# Shaping a minibinder for a YCII-related protein

The target is a YCII-related domain-containing protein from the Terrabacteria group.

Target sequence: MGQYLLSTHASSGGRPEGAPSSPEEMQEFMGRVMALEAEMEETRTFVFGGALAGPDAATVVKDNSGEAILTDGPYIEAKEHIAGFYIINAADLDEALGWGRKVAAATNHSIEVRPFHATGKVADHMPAASD

Starting minibinder: SKRYFAFFRLVLAYLKEFLGELREKVERGEVNLAEAHRSVKGFIRVFEKNKKLIPKDAKAVRADIDEALSILRRLLRLVRRLRREAGEGGDDRD

A model of the two together, with the target as the first chain:
């Protein structure tokens, strides 16, 4: 059992190919996403998820000898940037890829699936100092 | 135990782009105004219906839906005005 990041990316301009263009298509899209999330909940697959503001809302922060240096915009100049994500539980990568296909089908977007090495705080993965 | 609708902002960003394109076409006279009226009313119904399904404590998602509805209602008023100025809209409230 492990945790996986499922993420989607959007361009900073223009409409995604295959995006809803009518009220009926919008209702179907919302229904598919809600049904998928309900399935994740029922199977205890869902850990967390969210939608991110666009790259124009990003700020890169660096430390320069105790002084913050702030740069507007995303870390990497790219045509597409992370827009939304799920964190899921899955038994293995094959199961996580199966969920990735379901998310891609529901959202009509490509989904990047990436395993977590570890989750939680650093201290949670360290031996007790003087047991 | 409440869940985010993780892709709602993506959906809303898409809708805003689509409505901007529609508004430009309406202003240029490049659309059928009766069809635009029906489409905008349809989107309003979809978002109002789906807002009822969003938990009340999911305030960020509900605020995003309210923003979309505000844009849609402003566009609906524009379309209705243009139909009246064309002399044939009457008081059709459908």
């Amino acid at each position: 059992m492990g945790q996986y990041l499922l993420s989607t990316h959007a361009s900073s301009g223009g409409r995604p190919e295959g995006a809803p263009s009518s009220p009926e298509e919008m209702q179907e899209f919302m229904g598919r996403v809600m049904a998928l999330e309900a399935e994740m909940e029922e199977t205890r697959t869902f850990v967390f998820g969210g939608a991110l503001a666009g790259p124009d809302a990003a700020t890169v922060v660096k430390d320069n000898s105790g002084e913050a240096i702030l740069t507007d915009g995303p870390y990497i100049e790219a045509k597409e940037h992370i827009a939304g994500f799920y964190i899921i539980n899955a038994a293995d990568l094959d199961e996580a890829l199966g969920w990735g296909r379901k998310v891609a089908a529901a959202t009509n977007h490509s989904i990047e699936v990436r395993p977590f090495h570890a989750t939680g705080k650093v201290a949670d993965h360290m031996p007790a100092a003087s047991d | 135990s409440k869940r985010y609708f993780a892709f709602f902002r993506l959906v809303l960003a898409y809708l805003k782009e689509f409505l901007g394109e529609l508004r430009e076409k309406v202003e240029r006279g490049e659309v059928n105004l009766a069809e635009a009226h029906r489409s905008v009313k349809g989107f309003i119904r979809v978002f109002e219906k789906n807002k009822k399904l969003i938990p009340k404590d999911a305030k960020a998602v509900r605020a995003d839906i309210d923003e979309a509805l505000s844009i849609l209602r402003r566009l609906l008023r524009l379309v209705r005005r243009l139909r009246r100025e064309a002399g044939e809209g009457g008081d059709d409230r459908d």

Every structure and binding effect described here is a computer prediction, not a measurement.

## The two helices and the N-terminal loop

Step 1. Leu10, on the binder's first helix, only grazes target Thr8, Ala83 and His109. What does the mutation L10K do?

Result: The variant is predicted to bind worse, so the starting design remains the parent, the best design so far on which each mutation is made. No reliable binding pose emerges, leaving the new contacts unknown. Lysine's charge may be hard to accommodate in this partly nonpolar spot.

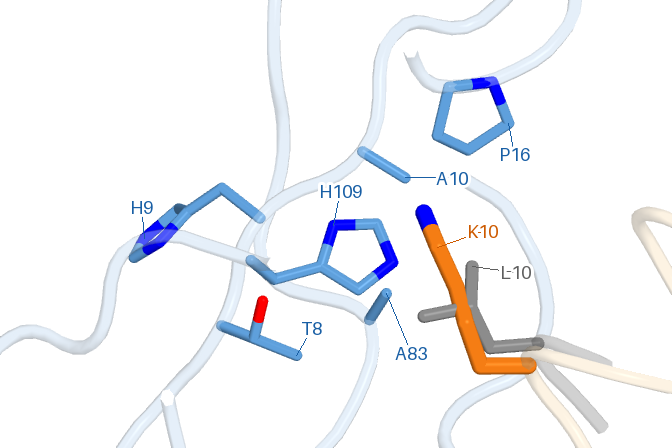
L10K laid onto the parent's pose, with the old side chain gray, the new one orange and target residues, including Thr8, Ala83 and His109, blue. In every panel, a dashed line is a polar contact in that particular model; the discussion ignores those that don't recur across predictions.

Step 2. Phe5, in the binder's N-terminal loop, brushes target Glu37. Does adding a hydroxyl with F5Y matter?

Result: The predicted effect is neutral, and Phe5 stays. Tyrosine only skims target Glu37 and Gly49, while contacts elsewhere are both gained and lost. The hydroxyl seems to find no useful partner.

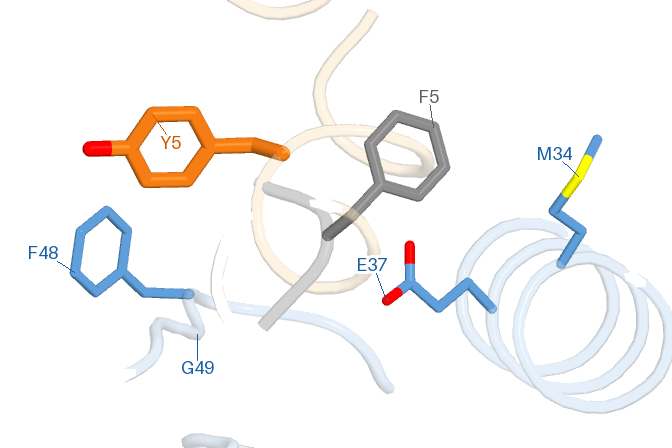
F5Y beside target Met34, Glu37, Phe48 and Gly49.

Step 3. On the binder's second helix, Phe43 rests against target Ser22, Pro23 and Met26. How does F43I fare?

Result: This design is predicted to bind far worse and is dropped. It cannot be placed on the target with confidence. Isoleucine is still hydrophobic, but its short, branched shape probably cannot replace a flat ring against target Pro23.

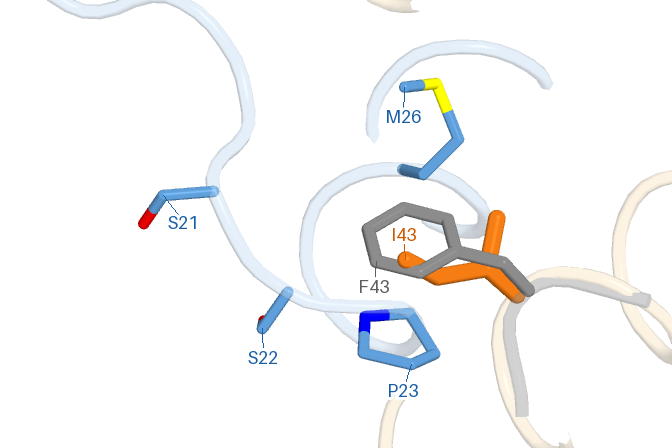
F43I laid onto the parent's pose, near target Ser22, Pro23 and Met26.

Step 4. Next door, binder Gly42 makes only glancing contact with target Pro23. What happens when G42I gives it a side chain?

Result: The predicted effect is negative, so glycine remains. There is no dependable pose to inspect, but the added bulk may keep the second helix from approaching the target closely.

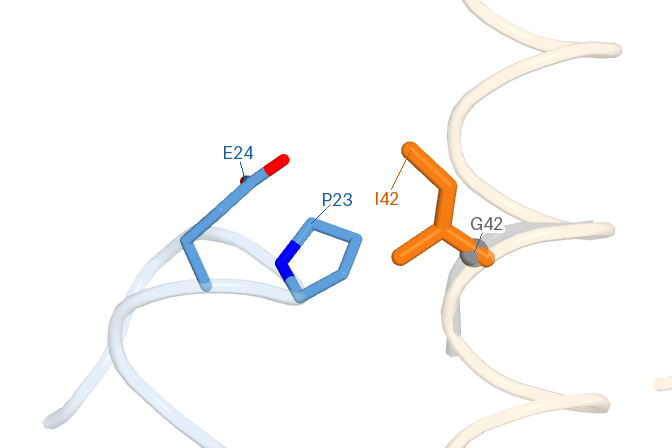
G42I overlaid on the parent's pose, with target Pro23 and Glu24.

Step 5. Ala6, at the start of the binder's first helix, lies against target Gly49, Gly50 and Tyr86, and its backbone hydrogen-bonds to that of target Ala51. What comes of A6N?

Result: Predicted binding is about the same, and Ala6 is retained. Asparagine holds no consistent target contact, and binder Arg3 loses its salt bridge to target Glu41. The contacts do not explain why these losses cost so little.

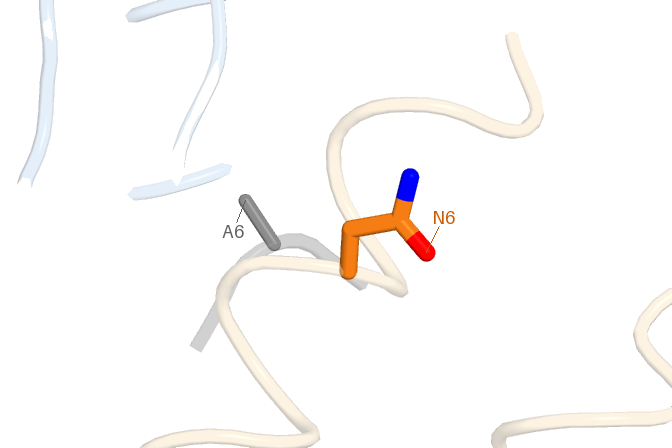
A6N with the parent laid onto the new pose and no target residue near enough to draw.

## The middle of the first helix

Step 6. Binder Val11 sits against target Met26 and Phe29. What does a polar ring do here, in V11H?

Result: V11H is predicted to bind better and becomes the parent. Histidine keeps the contact with target Phe29, reaches Ala19 and Pro20 in a target loop, and hydrogen-bonds to target His109. Binder Leu15 takes over the contact with target Met26. The gain plausibly comes from combining longer reach with a polar bond.

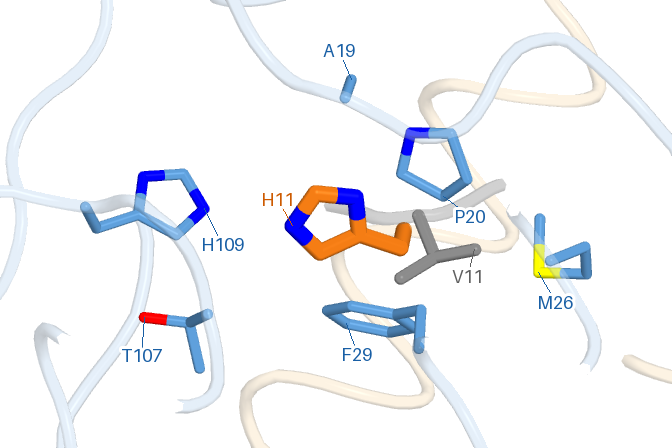
V11H among target Ala19, Pro20, Met26, Phe29 and His109.

Step 7. Binder Phe7 occupies a pocket lined by target Thr8, Gly84, Phe85, Tyr86, Val103, Thr107 and Ile111. How does the pocket respond to F7Y?

Result: The predicted effect is negative, and Phe7 stays. Tyrosine retains target Tyr86, Val103 and Thr107 and adds a backbone hydrogen bond to target Glu37, but loses the rest of the pocket. Its hydroxyl probably prevents the ring from seating fully.

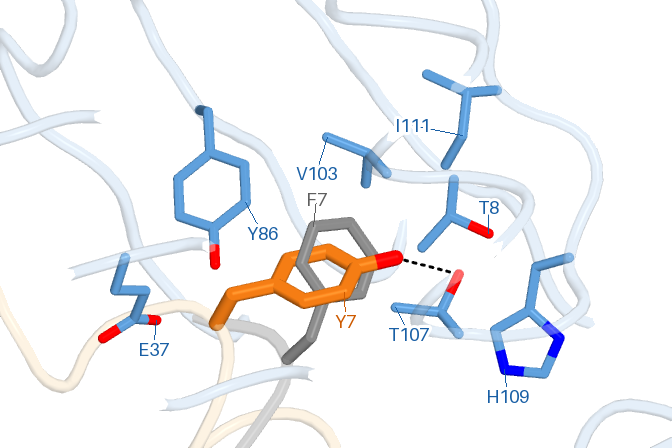
F7Y with target Thr8, Glu37, Tyr86, Val103 and Thr107.

Step 8. Binder His11 touches target Ala19, Pro20 and Phe29 and bonds to His109. What if H11R puts a long, charged side chain there?

Result: The variant is predicted to bind about as well as the parent, which keeps His11. Arginine covers similar ground, replacing the bond to target His109 with one to the backbone of target Gly18 and a salt bridge to target Glu25. One set of polar partners can apparently substitute for another.

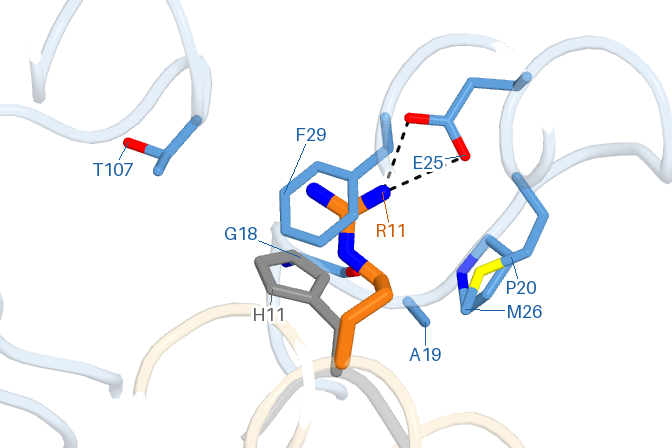
H11R near target Gly18, Ala19, Pro20, Glu25 and Phe29.

Step 9. Binder Phe7 spans its pocket, from the target's strand residues Thr8 and Tyr86 to its helix residues Val103 and Thr107. What is the effect of an acid, F7E?

Result: With glutamate, the design is predicted to bind worse and is set aside. The side chain touches only target Val33, Tyr86 and Thr107. It likely fills the pocket poorly and pays a price for taking a charge out of water.

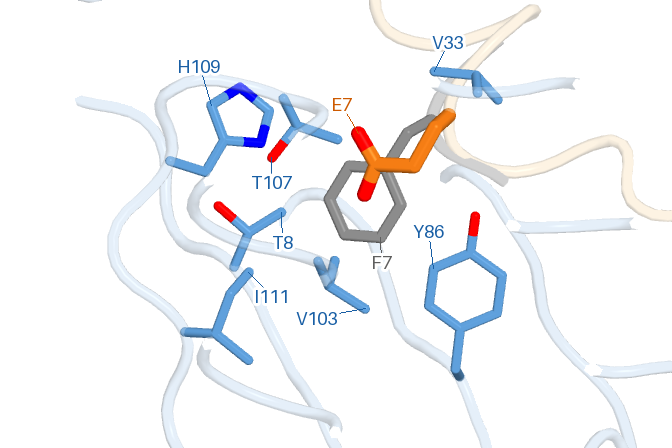
F7E alongside target Thr8, Val33, Tyr86, Val103 and Thr107.

## Around the central pocket

Step 10. Binder Phe43 leans on target Ser22, Pro23 and Met26. What changes when F43Y adds a hydroxyl to the ring?

Result: The predicted effect is positive, and Tyr43 joins His11 in the parent. The ring still meets target Ser22 and Pro23, though no longer Met26, and the side chain now hydrogen-bonds to the backbone of Ser22. Keeping the aromatic shape while adding a polar anchor is the likely advantage.

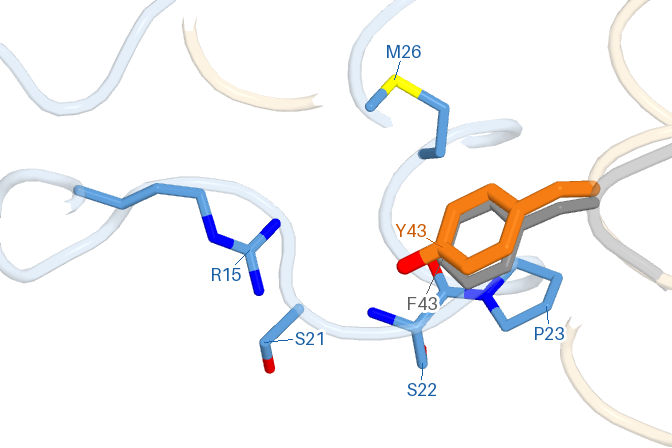
F43Y next to target Ser21, Ser22, Pro23 and Met26.

Step 11. In this parent, the binder's loop residue Arg3 has only faint contact with target Glu37, Ala38, Glu41 and Phe46. Does R3Y make a difference?

Result: Predicted binding is essentially unchanged, so Arg3 remains. Tyrosine finds no lasting partner on the target, which suggests that one loosely engaged side chain has simply replaced another.

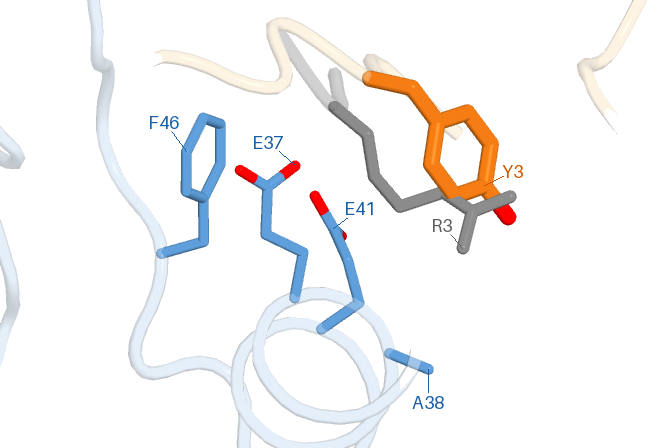
R3Y with target Glu37, Ala38, Glu41 and Phe46.

Step 12. Phe8, on the binder's first helix, contacts target Met30. How does the smaller, branched side chain of F8I compare?

Result: The design is predicted to bind better, and Ile8 is carried forward. Isoleucine touches both Met30 and Val33 on a target helix. Binder Arg3, Tyr4 and Asn50 also gain contacts, although Phe7 loses target Ile111. A compact side chain may let the binder settle more snugly along that helix.

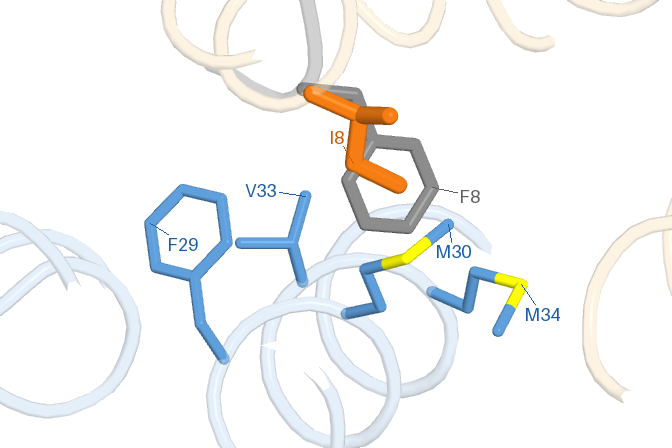
F8I facing target Phe29, Met30, Val33 and Met34.

Step 13. Farther along the first helix, binder Tyr14 lies against target Arg15 and Pro16. What does Y14D do by placing an acid near that arginine?

Result: The predicted effect is negative, and Tyr14 is kept. Aspartate touches both residues and forms a salt bridge with target Arg15, while binder Phe7 loses target Gly84. A charge pair on a probably exposed loop seems to be worth less than a broad ring.

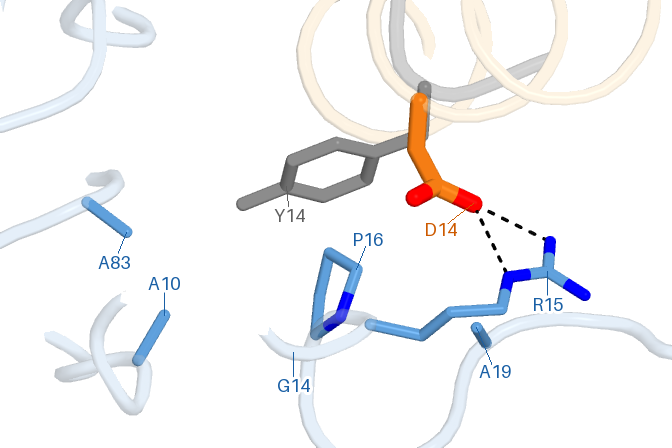
Y14D beside target Gly14, Arg15, Pro16 and Ala19.

Step 14. Binder His11 nestles among target Ala19, Pro20 and Phe29 while hydrogen-bonding to His109. What happens with a nonpolar ring, in H11F?

Result: H11F is predicted to bind worse, so histidine stays. Phenylalanine keeps target Ala19, Pro20 and Phe29 and adds Pro16, but cannot bond to His109. Histidine and arginine both make polar bonds here, whereas valine and phenylalanine do not, which suggests those bonds matter.

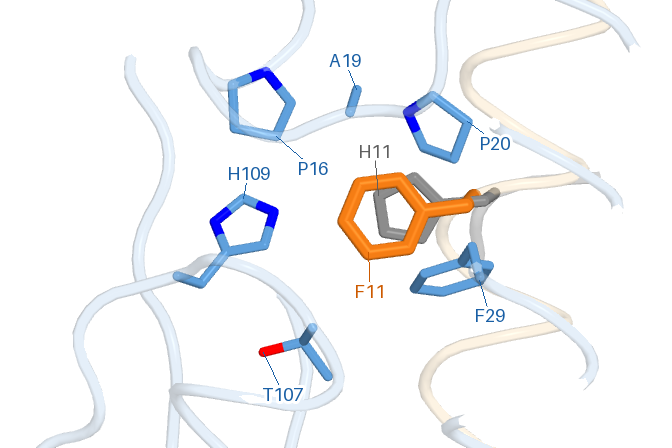
H11F among target Pro16, Ala19, Pro20, Phe29 and His109.

Step 15. Binder Arg3 now rests on target Glu37 and Glu41. How does the loop take R3P, which removes the charge and stiffens the backbone?

Result: The predicted effect is neutral, and the parent is unchanged. Proline only brushes the two glutamates. Binder Phe5 picks up target Glu37, while binder Tyr4 loses target Gly49. As with tyrosine, the side chain at position 3 appears to matter little.

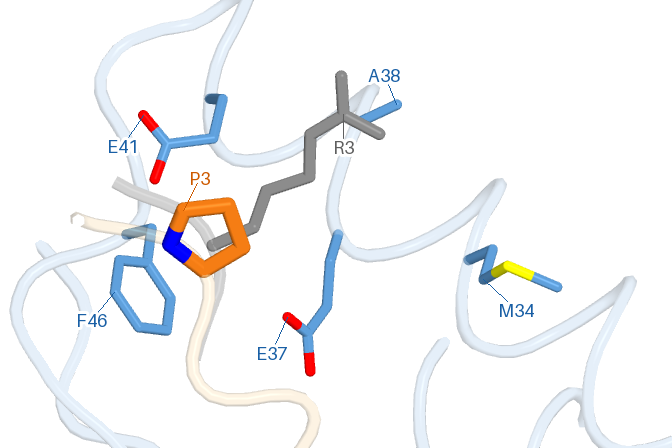
R3P near target Glu37, Ala38, Glu41 and Phe46.

Step 16. Binder Tyr43 covers target Ser22 and Pro23 and bonds to the Ser22 backbone. Where does Y43V leave the design?

Result: It is predicted to bind far worse, and Tyr43 stays. No trustworthy pose is found, just as with isoleucine. Both results point to a need for an aromatic ring's reach and flat face, which hydrophobicity alone does not supply.

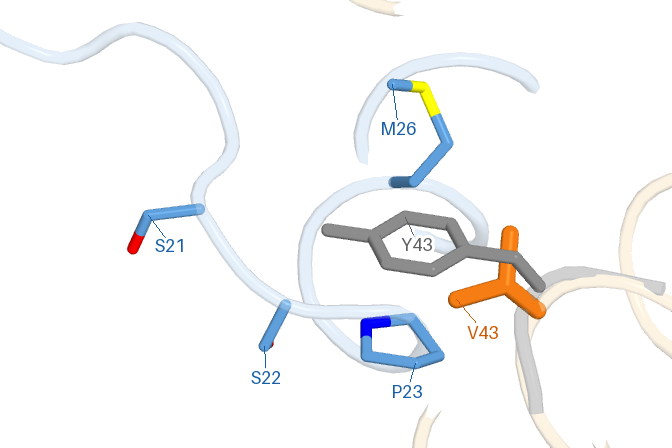
Y43V placed on the parent's pose, by target Ser22, Pro23 and Met26.

## The pocket and the edges of the interface

Step 17. Binder Phe7 is surrounded by target Thr8, Gly84, Phe85, Tyr86, Val103, Thr107 and His109. What about F7L, which keeps the position nonpolar?

Result: Leucine has a negative predicted effect and is not adopted. It reaches only target Gly84 and Tyr86, probably leaving much of the pocket empty. Of the residues tried, phenylalanine seems to match both the size and the chemistry of this site best.

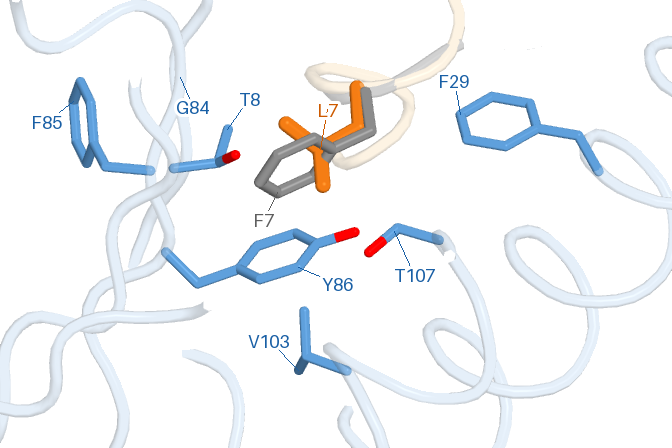
F7L with target Thr8, Gly84, Phe85, Tyr86, Val103 and Thr107.

Step 18. Tyr4, in the binder's loop, lies across target Phe46, Phe48 and Gly49. What follows from trimming it with Y4S?

Result: This variant is predicted to bind better and becomes the parent. Serine gives up target Phe48, keeps Phe46 and Gly49, and makes a backbone hydrogen bond to target Glu37. Since that bond uses the main chain, the benefit may come from a smaller residue letting the loop lie differently.

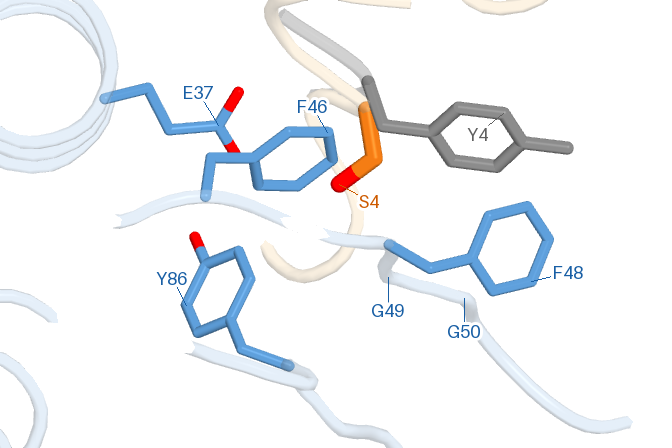
Y4S beside target Glu37, Phe46, Phe48 and Gly49.

Step 19. Leu53, on the binder's second helix, contacts target Met34. Does moving the side chain's branch point with L53I change anything?

Result: The two designs are predicted to bind about equally, so Leu53 remains. Isoleucine only grazes target Met34, and binder Asn50 loses its contact with that residue too. This edge of the interface appears to tolerate looser packing.

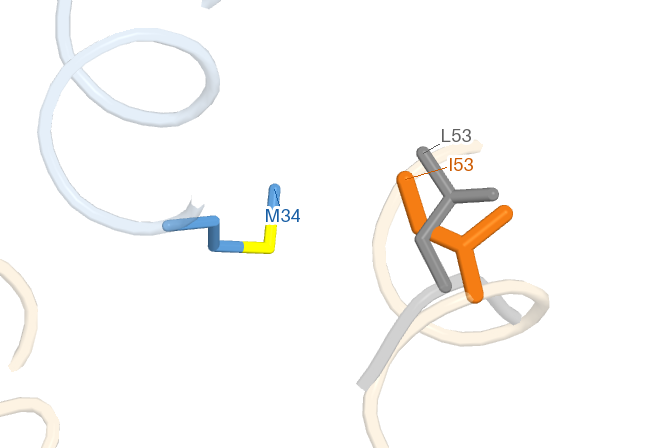
L53I next to target Met34.

## What this target wants from a binder

The best design carries Y4S, F8I, V11H and F43Y. It is predicted to bind far better than the start, with a confidently modelled interface.

Final sequence: SKRSFAFIRLHLAYLKEFLGELREKVERGEVNLAEAHRSVKGYIRVFEKNKKLIPKDAKAVRADIDEALSILRRLLRLVRRLRREAGEGGDDRD

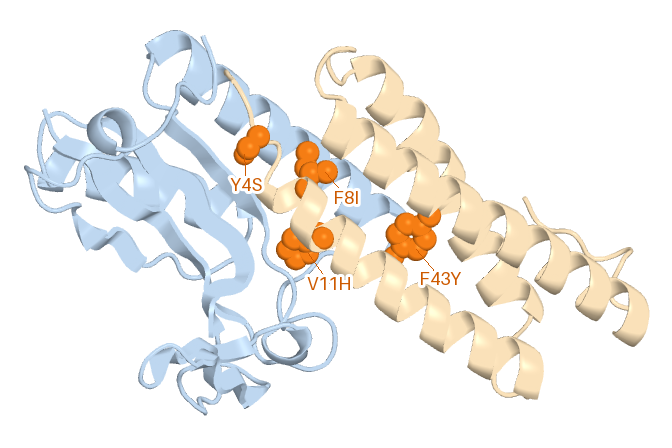
The whole final complex, with the target pale blue, the binder pale orange and side chains that differ from the start as orange spheres.

On the binder's first helix, the predictions favor phenylalanine at position 7, filling the pocket around target Tyr86, Val103 and Thr107. Position 8 does better with compact isoleucine against target Met30 and Val33. Position 11 suits a side chain that both packs and makes polar bonds, as histidine and arginine do, and position 14 favors tyrosine over aspartate against target Arg15 and Pro16.

On the second helix, they favor an aromatic ring at position 43 against target Pro23, preferably tyrosine for its bond to the target's Ser22 backbone. In the binder's loop, they favor a small serine at position 4, with the backbone of residues 4 to 6 bonding to target Glu37. Binder positions 3, 5, 6 and 53 are indifferent to the substitutions tried.

The predictions argue most strongly against short, branched residues at binder position 43. They also disfavor a smaller or more polar residue at 7, a purely nonpolar one at 11, lysine at 10 and bulky isoleucine in place of Gly42.